User: The target is a chemotaxis protein.

Target sequence: MKLEGMILDDSDIIQETKTDRGTGQQIQIGKLNLITTNPTSTIEVKIGTDLWNGGEGGKILKQFIGKRMNFEVEYKAFSFGNDEGKHVSLTGFHLFALPESNK

Starting binder: MSERKKMLLEIADVMLENFKKYIAGRISKEKRMMFYDMMFEFYTAVNDPNVSDSMVENILMEAAEFYMELKAEVANQ

Predicted starting complex, target first:
Amino acid sequence: MKLEGMILDDSDIIQETKTDRGTGQQIQIGKLNLITTNPTSTIEVKIGTDLWNGGEGGKILKQFIGKRMNFEVEYKAFSFGNDEGKHVSLTGFHLFALPESNK
Amino acid sequence: MSERKKMLLEIADVMLENFKKYIAGRISKEKRMMFYDMMFEFYTAVNDPNVSDSMVENILMEAAEFYMELKAEVANQ
């Protein structure tokens, strides 16, 4: 889906790192804070390892700071319930594709 | 532990309970062990103060996606 918004600053493009206990390799993902429009809001968009690509995804995203544009995102939602009537949900926006730098 | 990690832990507990009850006995041992390995990674990460909320959530989201694939597999049997 398309989500209209803007990256305000470098600080809104964040790397998260974890060391894999089994391999000793670093796992790197990204987090993107967007200011959306209509309504105005702040949302968090997660960036998986493939699109983050060791930080290269973040460098591409930095070229779009201050630009009001459509971001390609996927909204993921999962729900679970138990026999005690408890109901929980896991939801979030994930980046589906990087913006094209020549546009 | 952050409030976000506490919420993710609650979600994971319910998901794992449902997996054991409705899915685990109906899929191959290989797929069952793959799911348990993903959940082990989650429980290790959620209890590690050096692992960010965003990373813990990503791990759980990947496990939830696999859960849904396995649930669909069982539904088609």

All structures and effects on binding here are computed, reflecting how a structure prediction model scores the interface, and none is measured.

What happens when the binder's Met55, in helix 3, is edited to Trp?

Advisor: The variant is predicted to bind worse. Met55 lies against target Thr17, Lys18, Ile27 and Ile29, whereas Trp keeps only Lys18 and Ile29. The rigid ring seems to fit less well in this setting than the flexible Met.

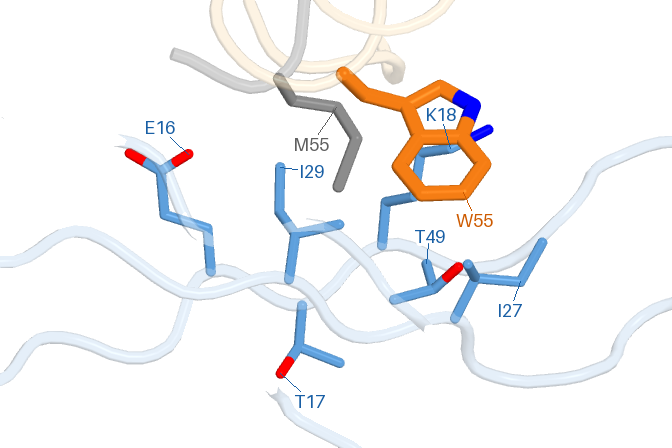
Met55 to Trp near target Thr17, Lys18, Ile27 and Ile29, with the old side chain gray, the new one orange and target residues blue. In every panel, a dashed line is a polar contact in that particular model; some don't hold up in repeat predictions, and the text doesn't count them.

User: What about Glu10 to Leu, in helix 1, with Met55 to Ala?

Advisor: The modelled interface deteriorates. Glu10 gives up its salt bridge to target Lys86 and its contact with Val88, and neither new side chain touches the target steadily. Either the lost charge or the lost bulk could be responsible.

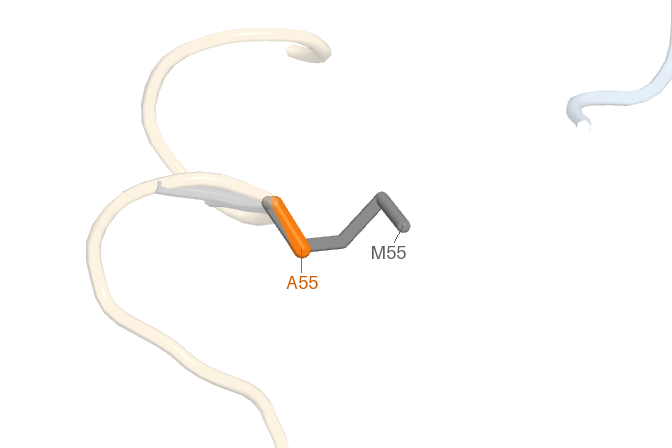
Met55 to Ala, with the old binder laid onto the new pose and no target residue near enough to draw.

User: And Ala64 to Ser with Glu65 to Trp, both in helix 3?

Advisor: This variant is inferior by the score. Both positions still touch target Phe78, but Trp loses the salt bridge to target Lys76. Ser also puts a polar group against an aromatic ring, so the cause is uncertain.

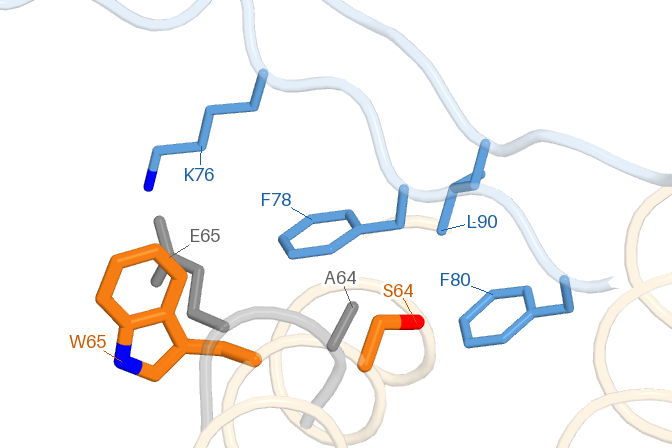
Ala64 to Ser and Glu65 to Trp, near target Lys76 and Phe78.

User: How does Ile11 to Leu fare in helix 1?

Advisor: It is predicted to be harmful. Leu meets the same target residues, Phe80, Val88, Ser89 and Leu90, although binder Glu10 slips off target Val88. The contacts explain little, but Ile's branching may fit this hydrophobic patch more closely.

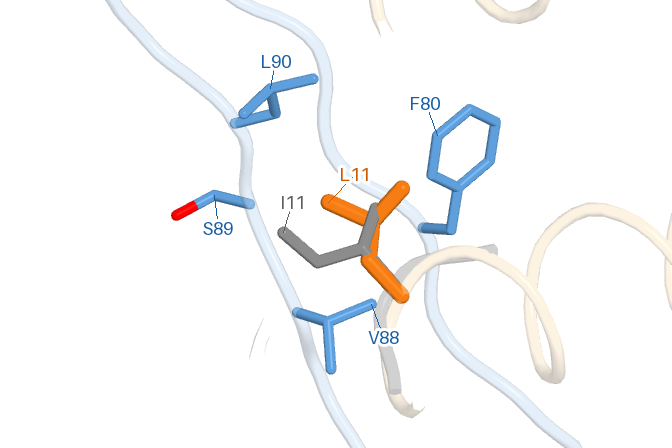
Ile11 to Leu among target Phe80, Val88, Ser89 and Leu90.

User: What of Val14 to Ile in helix 1, with Thr44 to Glu in helix 2?

Advisor: The modelled interface improves, and this variant becomes the parent. Ile retains Val's contacts with target Phe80, Gly81 and Val88 and also reaches Lys86. Thr44 only grazes target Arg21, while the longer, acidic Glu forms a salt bridge with it. Either edit may supply the gain.

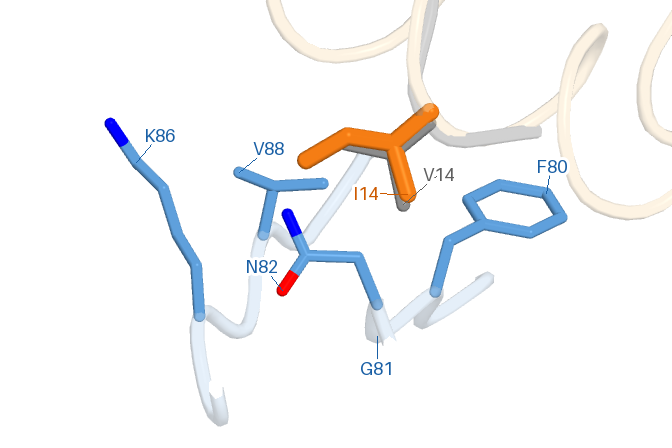
Val14 to Ile near target Phe80, Gly81, Lys86 and Val88.

User: What does Met61 to Phe do in helix 3?

Advisor: It is predicted to be helpful and is carried forward. Met sits among target Lys76, Phe78, Leu90, Thr91 and His94. Phe keeps them all and adds Lys46, while binder Glu44 gains a salt bridge to target Lys18. A broad ring probably fills this site more fully.

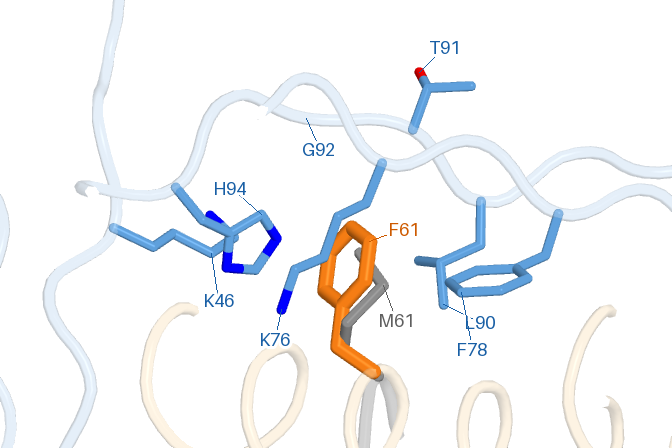
Met61 to Phe among target Lys46, Lys76, Phe78, Leu90 and His94.

User: And Glu65 to Asp with Tyr67 to Phe, in the same helix?

Advisor: The pair is predicted to be harmless, with no gain, so the parent stays. The shorter Asp still pairs with target Lys76 but leaves Phe78. Phe67 rests against target Phe80 as Tyr does, suggesting the hydroxyl is dispensable.

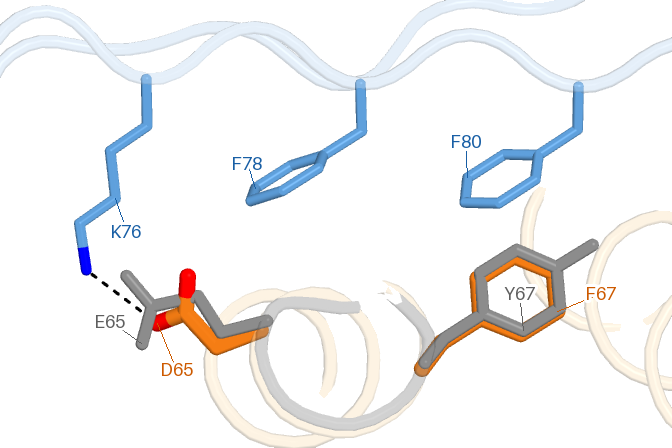
Glu65 to Asp and Tyr67 to Phe, near target Lys76, Phe78 and Phe80.

User: What comes of Glu10 to Gln with Ala64 to Met?

Advisor: The variant is predicted to bind far worse. Neutral Gln loses hold of target Lys86 and Val88. Met64 extends beyond target Phe78 to Phe80 and Leu90, but binder Leu60 loses its own contact with that leucine. Crowding, the missing salt bridge or both may be at fault.

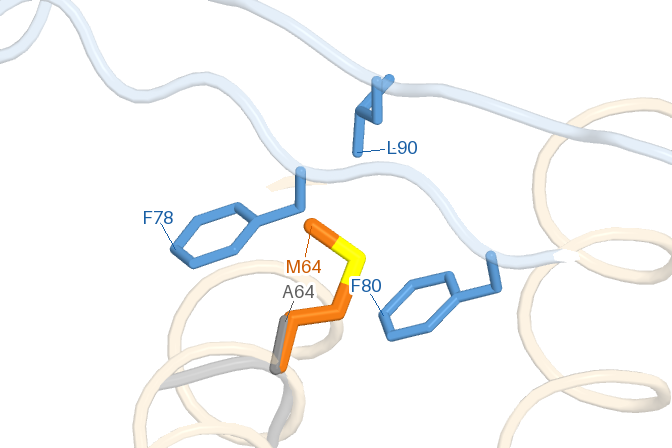
Ala64 to Met beside target Phe78, Phe80 and Leu90.

User: How about Ile14 to Asp, with Glu57 to Leu in helix 3?

Advisor: By the score this is far inferior, and the binder cannot be placed reliably, so its new contacts are unknown. In the parent, Ile14 nestles against target Phe80 and Val88, where a charge would probably be costly. Leu57, meanwhile, cannot make Glu's salt bridge to target Lys46.

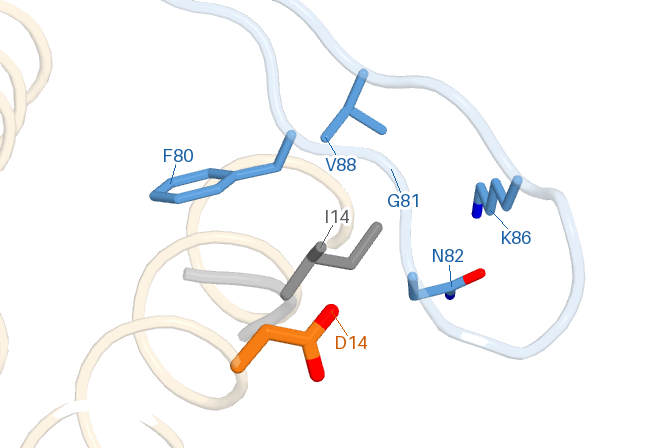
Ile14 to Asp, with target Phe80, Gly81, Lys86 and Val88.

User: What if binder Glu10 and Glu44 both change to Asp?

Advisor: The modelled interface is essentially unchanged, and the parent stands. Asp10 keeps the salt bridge to target Lys86, though it leaves Val88. Asp44 pairs with target Lys18 and touches Arg21 without a salt bridge, while binder Glu41 also pairs with Lys18. Shorter acids appear tolerable at these positions.

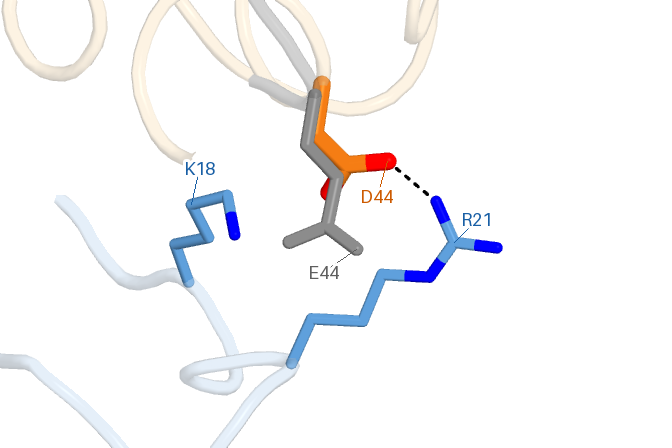
Glu44 to Asp near target Lys18 and Arg21.

User: And Ile11 to Val with Phe61 to Ala?

Advisor: The modelled interface deteriorates sharply. Val11 keeps target Phe80 and Val88 but loses Leu90. Ala61 leaves most of the ring's site empty, just brushing target Phe78 and Leu90. Both edits strip hydrophobic contact from around that leucine, and their shares of the loss cannot be separated.

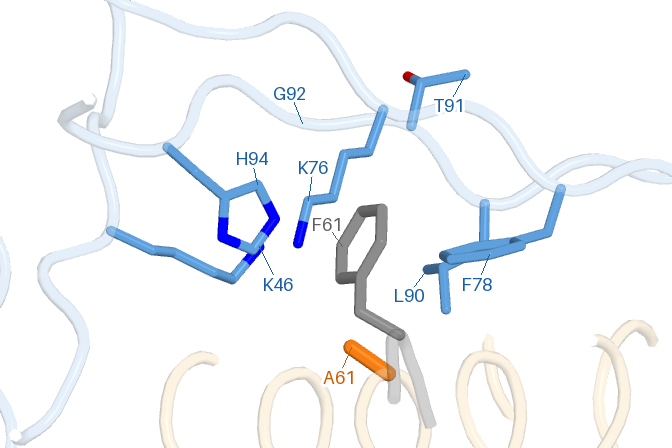
Phe61 to Ala near target Phe78, Leu90 and His94.

User: What happens with Met55 to Trp and Asn58 to Met, both in helix 3?

Advisor: This variant is predicted to bind better and becomes the parent. Trp55 keeps Met's contacts with target Glu16, Thr17, Lys18, Ile27 and Ile29, adds Gln28 and Thr49, and hydrogen bonds to the backbone of Glu16. Asn58 touches only target Ile29, whereas Met also reaches Lys46 and His94.

Trp55 alone is harmful in the starting binder, so its fit may depend on Met58 or the edits already adopted. Met58 could also supply the gain itself.

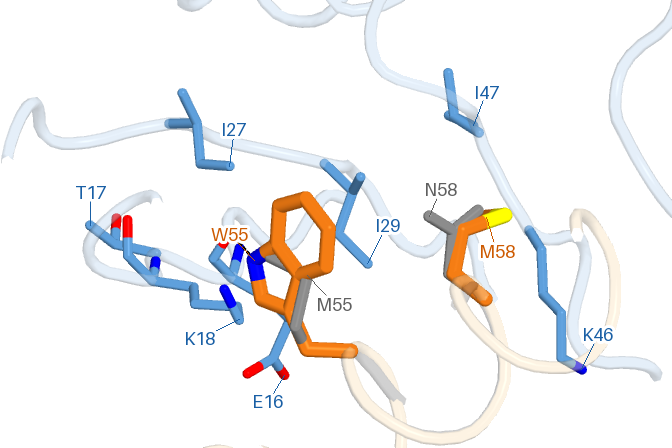
Met55 to Trp and Asn58 to Met, near target Glu16, Lys18, Ile27, Ile29 and Lys46.

User: What about Phe61 to Glu?

Advisor: The edit is predicted to be harmful. Glu forms a salt bridge with target Lys46 and a hydrogen bond with His94, and still touches Leu90, but it loses Lys76, Phe78 and Thr91. The polar bonds apparently cannot replace the ring's broad contact.

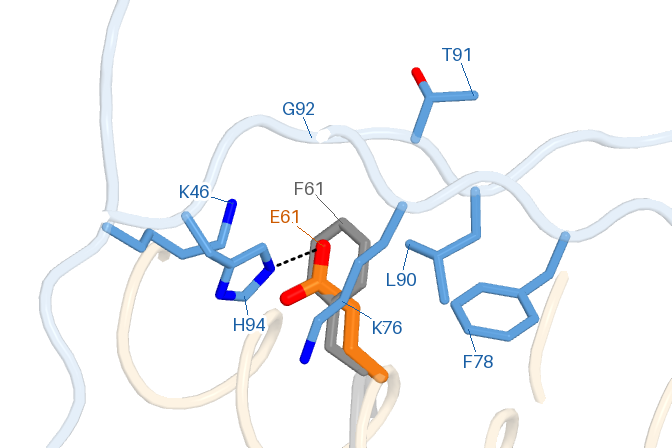
Phe61 to Glu among target Lys46, Phe78, Leu90 and His94.

User: And Tyr67 to Phe by itself?

Advisor: It is about level with the parent by the score and is not adopted. Either ring lies against target Phe80, again suggesting that the hydroxyl adds little.

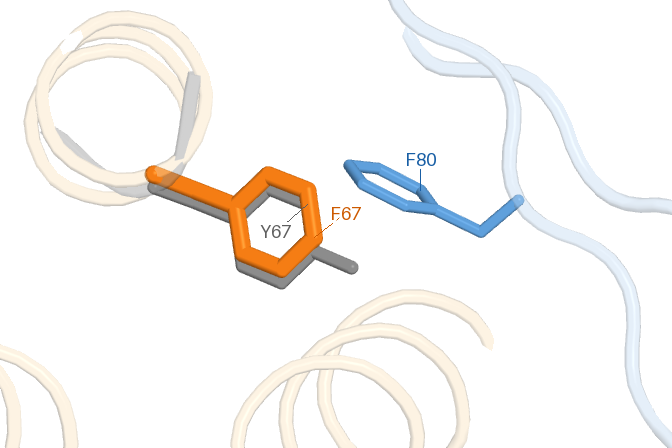
Tyr67 to Phe beside target Phe80.

User: What does Glu65 to Gln do?

Advisor: It is predicted to be harmless, and the parent stays. Gln keeps contact with target Phe78 but loses the salt bridge to Lys76. That bridge therefore looks dispensable, and its loss alone is unlikely to explain the poorer variant carrying Ser64 and Trp65.

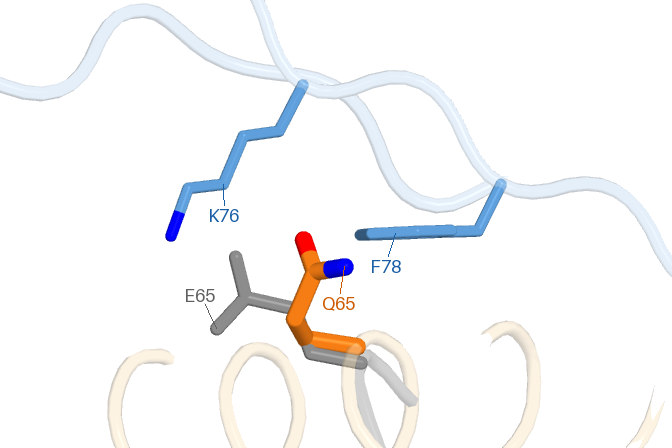
Glu65 to Gln near target Lys76 and Phe78.

User: How does Glu41 to Asp fare in helix 2?

Advisor: The modelled interface holds steady, so the parent is retained. Glu41 pairs with target Lys18 but sits near the like-charged Asp20. The shorter Asp does neither and only skims target Arg21, so the lost attraction and relieved repulsion may cancel.

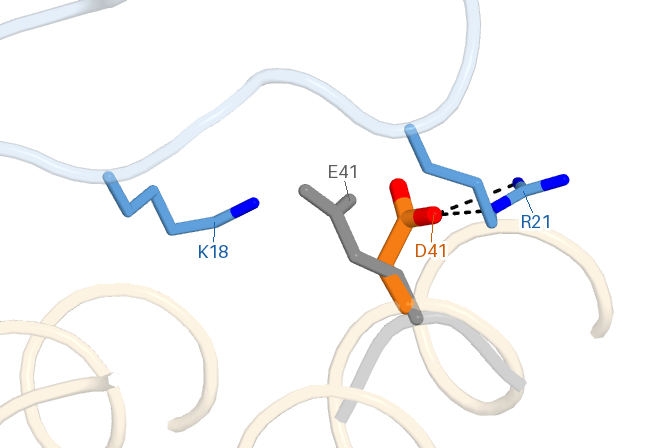
Glu41 to Asp near target Lys18 and Arg21.

User: Which design is best overall, and what does this target want from a binder?

Advisor: The best carries Val14 to Ile, Thr44 to Glu, Asn58 to Met, Met55 to Trp and Met61 to Phe. It is far superior to the start by the score, and its interface is predicted with confidence.

Final binder: MSERKKMLLEIADIMLENFKKYIAGRISKEKRMMFYDMMFEFYEAVNDPNVSDSWVEMILFEAAEFYMELKAEVANQ

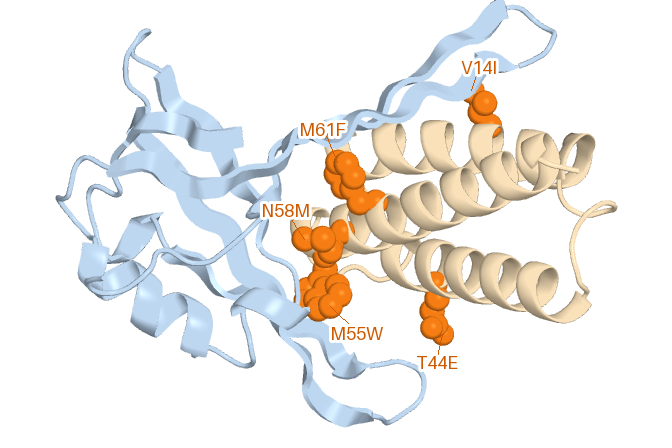
The final complex, with the target pale blue, the binder pale orange and side chains that differ from the start as orange spheres.

The predictions favor well-fitted hydrophobic side chains over the target's strands. Binder Ile11 and Ile14 cover target Phe80 and Val88, while an aromatic ring at binder position 61 fills the site around target Phe78, Leu90 and His94. Binder Trp55 and Met58, favored as a pair, extend that cover across target Ile27 and Ile29. Tyr and Phe serve equally at binder position 67.

Around this core, the predictions favor acids at binder positions 10, 44 and 57, facing target Lys86, Arg21 or Lys18, and Lys46 respectively, though this evidence comes from paired edits. The salt bridges from binder positions 41 and 65 appear optional.

The predictions argue against Leu at binder position 11 and Glu at 61. Less certainly, they also disfavor a charge at 14, shrinking 11, 55 or 61, and replacing the small Ala64 with a polar or bulky side chain.